Client: The target is ureidoglycolate lyase from Paracoccus: MPGTNEMAKMAYDLVAELLSVERCSGYCDLLAQQGDTAYSRDPRENARLVIEIISAPPADPADAIFRMERHPTSAQAFIPLDDGDYLIVMCRSDAGDRPDLQDLRALIVPSNTAIQYRPGIWHVPMQTVSDPGRFCVVTNKAGTPDDCEWAETEPFTVHPKPYLKRA

My starting design is this antibody Fv: VH: EVQLVESGGGLVQPGGSLRLSCAASGYTFTDYVMNWVRQAPGKGLEWVGRINVEFDFKQYSGKFKGRFTISADTSKNTAYLQMNSLRAEDTAVYYCARRTRLRGLPLDVWGQGTLVTVSS VL: DIQMTQSPSSLSASVGDRVTITCRSSQSIYYSGSSNFFEWYQQKPGKAPKLLIYKASFLESGVPSRFSGSGSGTDFTLTISSLQPEDFATYYCFQDFFTRYTFGQGTKVEIK

Modelled complex:
Amino acid sequence: MPGTNEMAKMAYDLVAELLSVERCSGYCDLLAQQGDTAYSRDPRENARLVIEIISAPPADPADAIFRMERHPTSAQAFIPLDDGDYLIVMCRSDAGDRPDLQDLRALIVPSNTAIQYRPGIWHVPMQTVSDPGRFCVVTNKAGTPDDCEWAETEPFTVHPKPYLKRA
Amino acid sequence: EVQLVESGGGLVQPGGSLRLSCAASGYTFTDYVMNWVRQAPGKGLEWVGRINVEFDFKQYSGKFKGRFTISADTSKNTAYLQMNSLRAEDTAVYYCARRTRLRGLPLDVWGQGTLVTVSS
Amino acid sequence: DIQMTQSPSSLSASVGDRVTITCRSSQSIYYSGSSNFFEWYQQKPGKAPKLLIYKASFLESGVPSRFSGSGSGTDFTLTISSLQPEDFATYYCFQDFFTRYTFGQGTKVEIK
């Protein structure tokens, strides 16, 4: 019977939640109000602060996510440059130093709020909710392969705007 | 040490079927993603598909979806490419290549390839 | 799908020459704030491809330092600083941005 070994294992089908300080605690810093600060230090002596502009596509809930990345020694800040909500998907490591999908969180962030991932937090590449958007990204990089690590995961989906239950 | 050995290639008539094997050794089979890549004579490399062996998660180039099926048998440390409804343009050397699951993600180990010839 | 276009399709060069091969993607493959999932492979006739460079710019272990990779986003370059006899081969770029995996068409480097 074709299909038994071909079926994707969909362990998780998440609906993104609205941002809150509680939901980010331990994963990322929020920068929303005057005076909010976040710090970044990379212990590698050859690391340098890199500031760059990226374009992020909107999330497509029809596409399974099966990879996550982390920056083991650097924080990574994302400062939105365009209007529109964006989506962050993140988790801590499990005992095997792989993404812990039982710790997976998906949050919708308004464009007036920047975030900074803490070092070592697994996350999905930046996506917006509706329209593509630009971000200023701040990360320390040494120019070596350990700037960024990737892991294949069990496939999962995230439902941002069309499936978010609102009144 | 780390080795991938393809087998099962040969001559087959159009419309026929063939199953290729990729026997893996020297590493933990379930920790890696196995890819299939083909190369028609005198042509470039073409990605066919992959299987994340740990999660039994398969992905295919749209060109081959529906005719080609990728699978793995963890008890034999072997990945398979089942090819059905073969056409002359499927004539190629078929390679398996593994991809690391953490850090880097390149196709770091390749097999020697197995030739499939689809001809009347 | 993301198309990868190599230039040139072939070139003739002499031992000692500096050789530059380019690869252009049809859309940016810079993975948001991270790395380019972009690789260079070398293939000699009758042999399997061999990884040279991953993440656009990092040399695989055992690859001579005369090989280098650069670029980001859409435009990528492989440079061989001083061509050696063993470098006459076909070179392929490869991208792995999300689920769309694509090789370039190849660049054949031949002796002049």
């Amino acid at each position: 019977m074709p299909g038994t070994n071909e079926m994707a294992k969909m362990a998780y089908d998440l609906v993104a939640e609205l941002l809150s300080v509680e939901r980010c605690s331990g994963y990322c810093d929020l920068l929303a109000q005057q005076g909010d600060t976040a710090y970044s230090r990379d212990p590698r002596e050859n690391a340098r602060l890199v500031i760059e502009i990226i374009s992020a596509p909107p999330a497509d809930p029809a596409d399974a996510i099966f990879r996550m990345e982390r920056h083991p020694t650097s924080a990574q800040a994302f400062i939105p440059l365009d209007d529109g909500d964006y989506l962050i998907v993140m988790c801590r490591s499990d005992a095997g130093d792989r993404p812990d999908l039982q710790d997976l969180r998906a949050l919708i962030v308004p464009s007036n709020t920047a975030i900074q991932y803490r070092p070592g937090i697994w996350h999905v590449p930046m996506q917006t909710v509706s329209d593509p958007g630009r971000f200023c990204v701040v990360t320390n990089k040494a120019g070596t392969p350990d700037d960024c690590e990737w892991a294949e995961t069990e496939p999962f989906t995230v439902h941002p705007k069309p499936y978010l239950k609102r009144a | 040490e780390v080795q991938l050995v393809e087998s099962g290639g040969g001559l087959v008539q159009p419309g026929g079927s063939l199953r290729l094997s990729c026997a893996a050794s020297g590493y933990t089979f379930t920790d890696y993603v196995m890819n299939w890549v083909r190369q028609a004579p005198g042509k470039g490399l073409e990605w066919v598909g992959r299987i994340n062996v740990e999660f039994d998660f398969k992905q295919y180039s749209g060109k081959f979806k529906g005719r080609f099926t990728i699978s793995a048998d963890t008890s034999k440390n072997t990945a398979y490419l089942q090819m059905n409804s073969l056409r002359a343009e499927d004539t190629a050397v078929y390679y398996c290549a593994r991809r690391t699951r953490l850090r880097g993600l390149p196709l770091d180990v390749w097999g020697q390839g197995t030739l499939v010839t689809v001809s009347s | 799908d993301i198309q990868m276009t190599q230039s040139p399709s072939s070139l003739s060069a002499s031992v000692g020459d500096r050789v530059t091969i380019t690869c252009r993607s049809s859309q940016s493959i810079y993975y948001s704030g991270s790395s380019n999932f972009f690789e260079w492979y070398q293939q000699k006739p009758g042999k399997a491809p061999k990884l040279l460079i991953y993440k656009a710019s990092f040399l695989e272990s055992g690859v001579p330092s005369r090989f280098s990779g650069s670029g980001s986003g859409t435009d990528f370059t492989l440079t061989i600083s001083s061509l050696q006899p063993e470098d006459f081969a076909t070179y392929y770029c490869f991208q792995d941005f999300f689920t769309r995996y694509t090789f370039g068409q190849g660049t054949k480097v031949e002796i002049k």

How does it sit?

Consultant: The structures and binding effects are computed, so however believable, they remain unmeasured. Numbering is sequential along each chain. Binder residues are marked heavy or light, and unmarked ones belong to the target.

Heavy CDR3 pairs its backbone with W150 and E152, while heavy F55 and heavy F57 cover T153 to P155 and F66. Salt bridges join heavy R50 to E152 and light D96 to R67. Light CDR1 reaches E52, K141 and W150, and light F58 rests on G143, T144 and P145.

Client: What does light S35V + F58Y do?

Consultant: It is predicted to be damaging. The CDR1 valine packs against C148 and W150, where serine only grazed C148. The CDR2 tyrosine keeps phenylalanine's contacts and hydrogen-bonds to the T144 backbone. Heavy L102 loses A151, but the contacts don't clearly explain the setback.

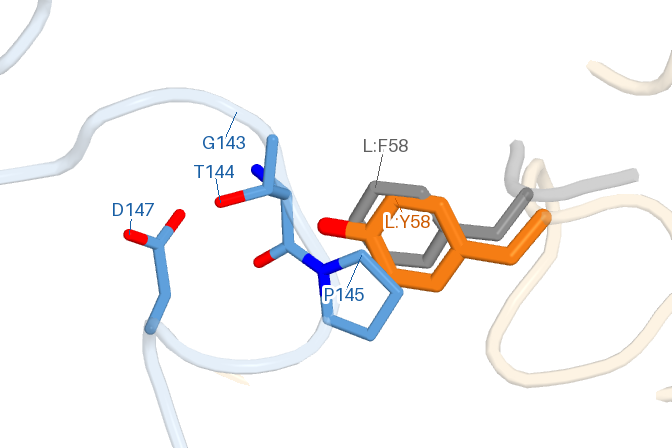
Light F58Y, with the old side chain gray, the new one orange, and target G143, T144, P145 and D147 blue. In every panel, a dashed line is a polar contact in that particular model; only those that persist from model to model count as bonds in the text.

Client: And heavy R50V + light F58L?

Consultant: These swaps are predicted to be severely damaging, with no reliable pose. Valine in heavy CDR2 cannot form the E152 salt bridge, and leucine offers G143 to P145 no flat ring. Either loss could matter.

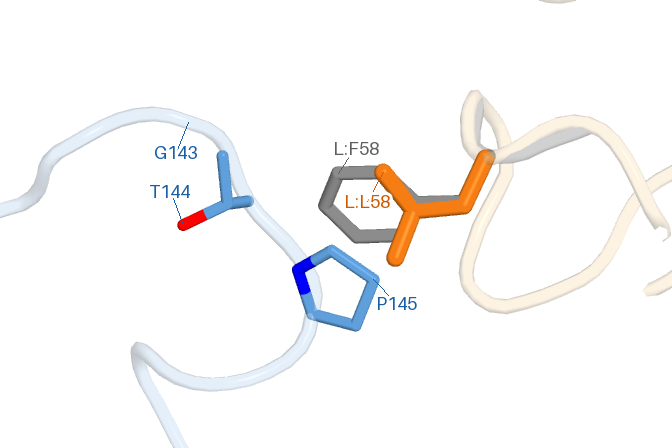
Light F58L overlaid on the parent's pose, beside target G143, T144 and P145.

Client: What about heavy K58H + L105Y?

Consultant: This variant is also predicted to be very damaging. Lysine lay against E6, whereas histidine merely brushes E6 and M7, and heavy V33 loses E152. Heavy position 105, in CDR3, makes no lasting contact either way, so the size of the drop is unexplained.

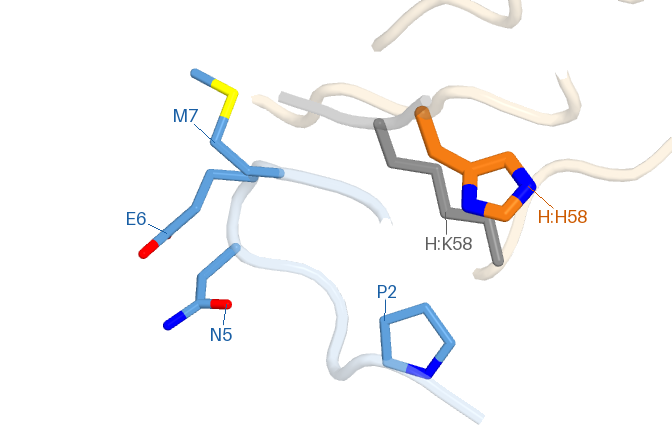
Heavy K58H near target N5, E6 and M7.

Client: Heavy F57N + light G33E?

Consultant: Strongly damaging, by prediction, and the pose is uncertain. Asparagine removes the ring that covered F66 and P155. Glutamate adds bulk and negative charge where glycine skimmed E52, H71, Q76 and K141, possibly crowding that spot.

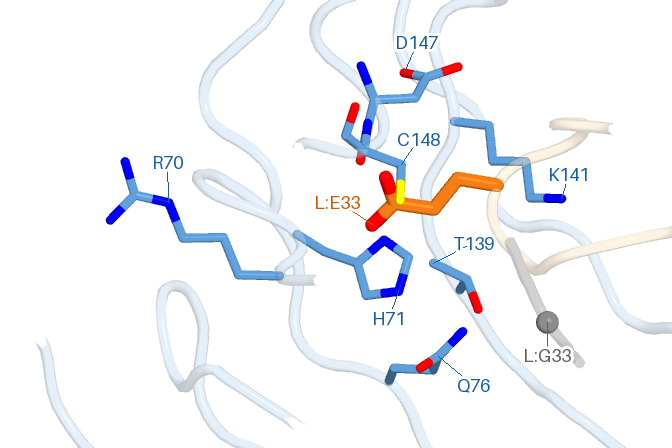
Light G33E overlaid on the parent's pose, near target H71, Q76 and K141.

Client: How does heavy R50K + light S32K fare?

Consultant: It is predicted to be highly damaging, with no dependable placement. Lysine keeps arginine's charge but may miss its geometry against E152. In light CDR1, a long cation replaces a small serine bonded to the M126 backbone. Their effects can't be separated.

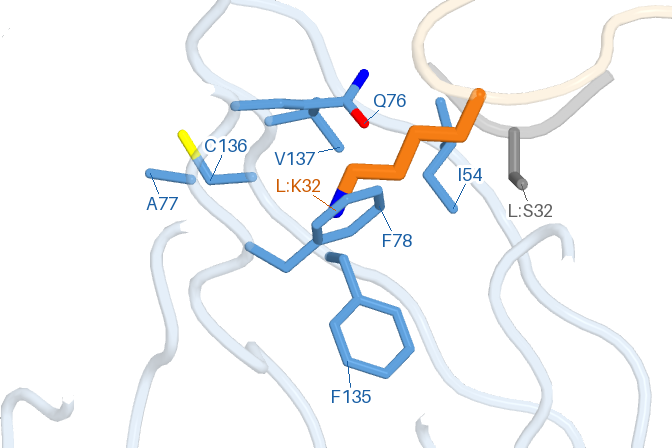
Light S32K overlaid on the parent's pose, near target I54, Q76 and V137.

Client: And heavy F55R + R101Y?

Consultant: Modelling finds this severely damaging and settles on no pose. The ring against T153 and E154 gives way to a flexible, charged chain, while tyrosine may fit poorly where arginine lay along E152.

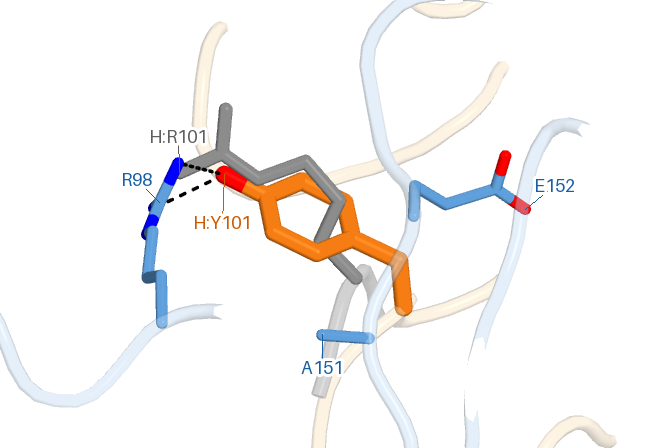
Heavy R101Y with target R98, A151 and E152.

Client: What of heavy K58P + light D96Q?

Consultant: The pair is predicted to be very damaging, leaving the pose unresolved. Glutamine lacks the charge that tied light CDR3 to R67. Proline replaces the lysine touching E6 and may distort heavy CDR2.

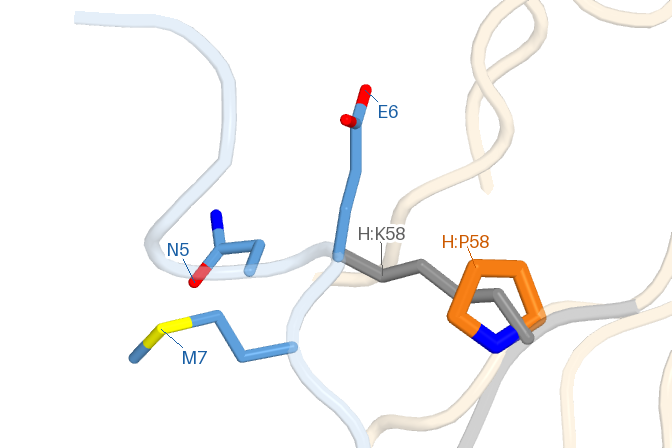
Heavy K58P overlaid on the parent's pose, beside target N5, E6 and M7.

Client: Light Y30E + F58W?

Consultant: The predicted effect is strongly damaging. Tyrosine hydrogen-bonded to E52 and K141, but glutamate holds no stable contact, perhaps because E52 repels it. Tryptophan still covers G143 to P145, though the binder shifts and the larger ring may share the blame.

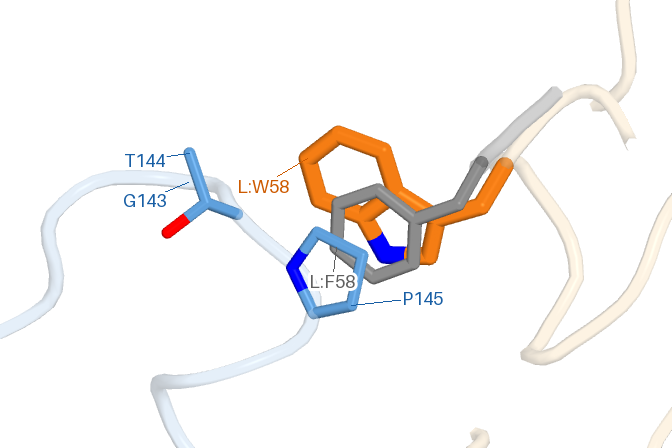
Light F58W with target G143, T144 and P145.

Client: How about heavy R103S + light Y54R?

Consultant: That is predicted to be tolerated, with no real gain, so the parent stays. Serine gives up arginine's E149 packing and W150 backbone bond, and the new framework arginine only grazes P145, where tyrosine packed. Possibly in compensation, R67 gains a bond to the light F98 backbone and no longer sits near positive heavy R99.

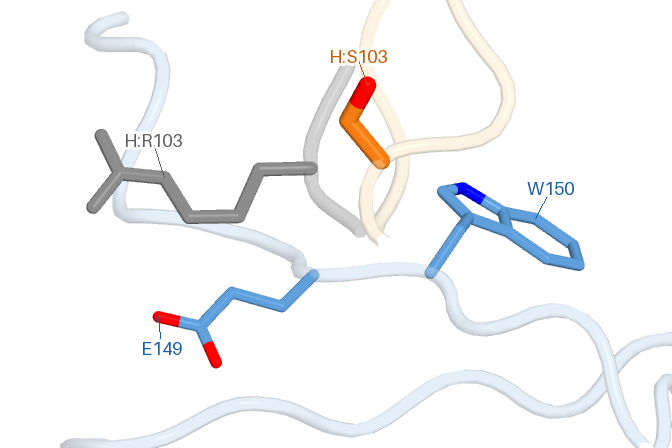
Heavy R103S beside target E149 and W150.

Client: What happens with light D96W + T99L?

Consultant: It is predicted to be severely damaging, and no trustworthy pose emerges. Tryptophan puts a bulky, neutral ring where aspartate formed the R67 salt bridge. The threonine, also in CDR3, had no firm contact to lose, so the missing charge is the likelier cause, though it isn't isolated.

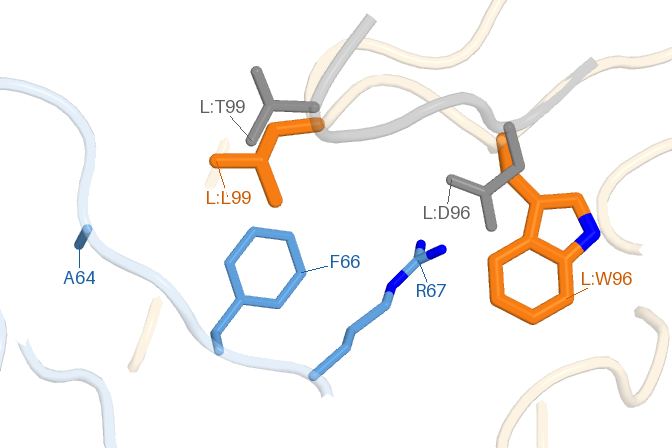
Light D96W + T99L overlaid on the parent's pose, near target A64, F66 and R67.

Client: And heavy R103G + light N36D?

Consultant: This variant is predicted to be advantageous and becomes the parent. Glycine sheds the E149 contact but keeps the W150 backbone bond, which needs no side chain. In light CDR1, aspartate touches and hydrogen-bonds to W150, where asparagine had no firm contact. Either swap could supply the gain.

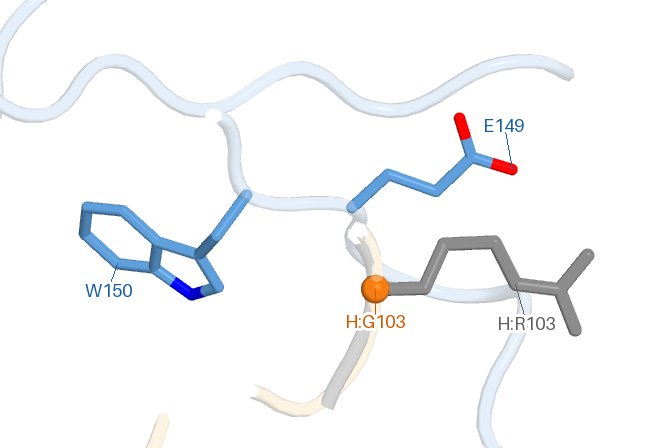
Heavy R103G beside target E149 and W150.

Client: Light S32N + F58G?

Consultant: Together they are predicted to be damaging. In this parent the serine bonds to E69, while asparagine instead reaches K141 through its own backbone. Glycine strips the ring from G143 to P145 and scarcely meets P145. That loss may outweigh gains elsewhere, including a salt bridge from heavy R99 to E152.

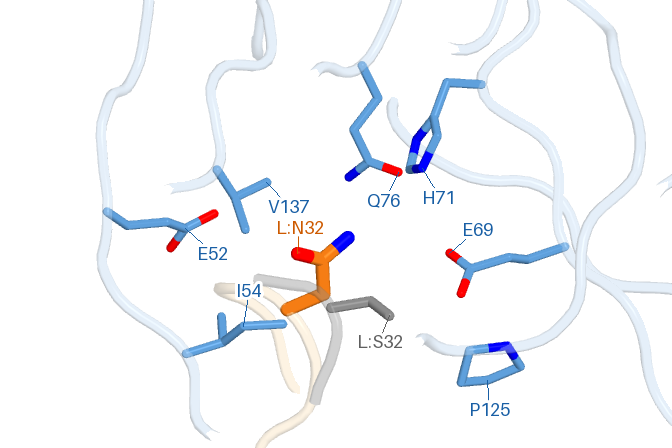
Light S32N among target E52, E69, H71 and Q76.

Client: What about heavy L102F + light G33S?

Consultant: The pair is predicted to be advantageous, so both swaps carry forward. Phenylalanine in heavy CDR3 keeps leucine's A151 contact and adds R98, whose positive charge can suit an aromatic ring. Serine hydrogen-bonds to K141, as glycine's backbone did, and may be small enough to fit where glutamate was not. The credit can't be divided.

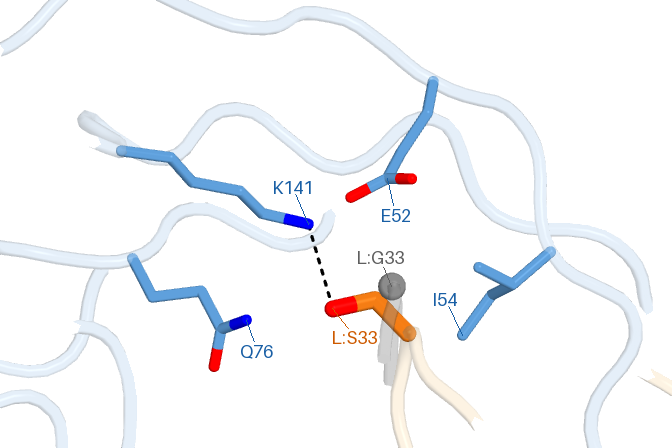
Light G33S with target E52, I54, Q76 and K141.

Client: Heavy R101M + light F37L?

Consultant: Predicted to be advantageous, this variant becomes the parent. Methionine preserves arginine's packing and backbone bond with E152 while removing a positive charge beside R98, which plausibly eases repulsion. Leucine in light CDR1 touches R67 and W150 as phenylalanine did, and light F98 now packs against both. Heavy V33 regains E152, although heavy F102 loses A151 and light D36 loses its W150 bond. Either swap may be responsible.

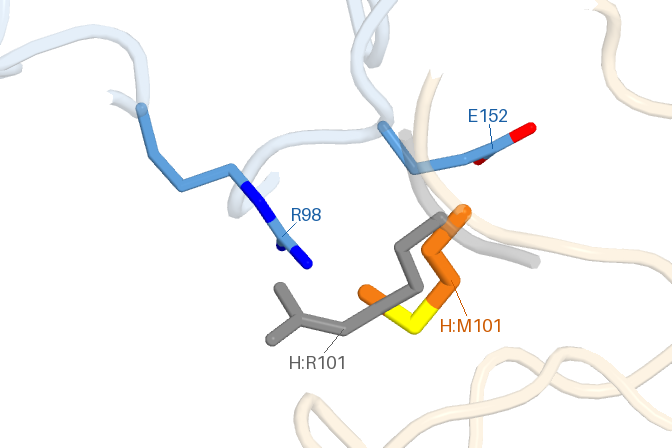
Heavy R101M beside target R98 and E152.

Client: How does heavy D56N + G104S fare?

Consultant: It is predicted to be neutral, and the parent stays. Neither position, in CDR2 and CDR3 respectively, holds the target steadily before or after, which fits the lack of effect.

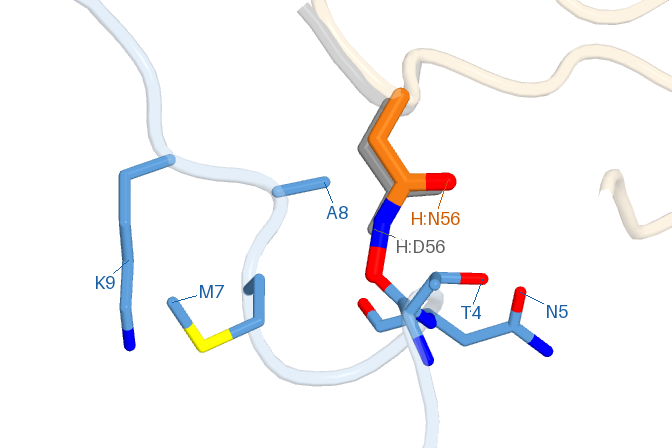
Heavy D56N near target N5, M7 and K9.

Client: And light T99L + Y101F?

Consultant: These CDR3 swaps are predicted to be tolerated, without improving on the parent. Leucine reaches D63 and F66, where threonine had no lasting contact, and phenylalanine settles against F66, which tyrosine only brushed. Light F98 loses R67 and W150, perhaps cancelling those gains. Since light T99L is tolerated here, light D96W probably caused the earlier damage.

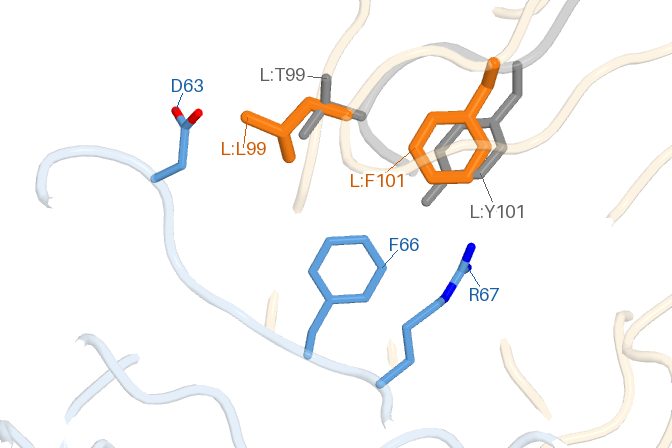
Light T99L + Y101F with target D63, F66 and R67.

Client: Which design comes out best?

Consultant: The one carrying heavy R101M + L102F + R103G and light G33S + N36D + F37L. It is predicted to be far better than the start, with a confidently modelled interface: VH: EVQLVESGGGLVQPGGSLRLSCAASGYTFTDYVMNWVRQAPGKGLEWVGRINVEFDFKQYSGKFKGRFTISADTSKNTAYLQMNSLRAEDTAVYYCARRTMFGGLPLDVWGQGTLVTVSS VL: DIQMTQSPSSLSASVGDRVTITCRSSQSIYYSSSSDLFEWYQQKPGKAPKLLIYKASFLESGVPSRFSGSGSGTDFTLTISSLQPEDFATYYCFQDFFTRYTFGQGTKVEIK

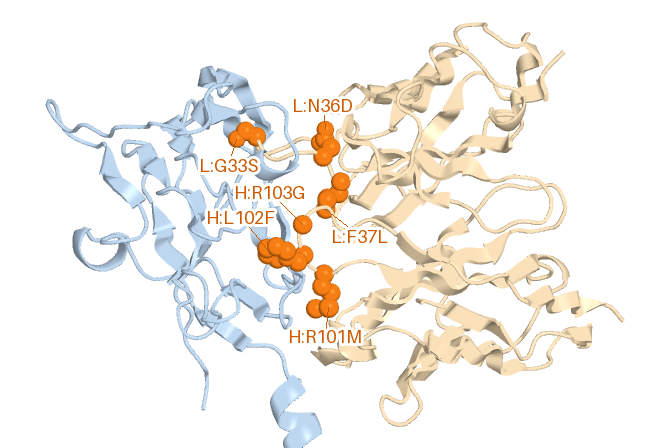
The final complex, with the target pale blue, the binder pale orange and the changed side chains as orange spheres.

Client: So what does this target want from a binder?

Consultant: The predictions favor heavy CDR3 pairing its backbone with W150 and E152, with uncharged residues at heavy 101 to 103: methionine along E152, phenylalanine against R98, then glycine. They favor keeping both salt bridges, heavy R50 to E152 and light D96 to R67, with hydrophobic heavy L105, light L37 and light F98 around R67 and W150. The best design also retains phenylalanine at heavy 55, heavy 57 and light 58, tyrosine at light 30 to bond with E52, and small residues at light 32 and 33.

Because every swap came paired, single-position lessons are inferences. Still, the predictions argue against disturbing those salt bridges, replacing those rings, or putting long charged side chains at light 32 and 33.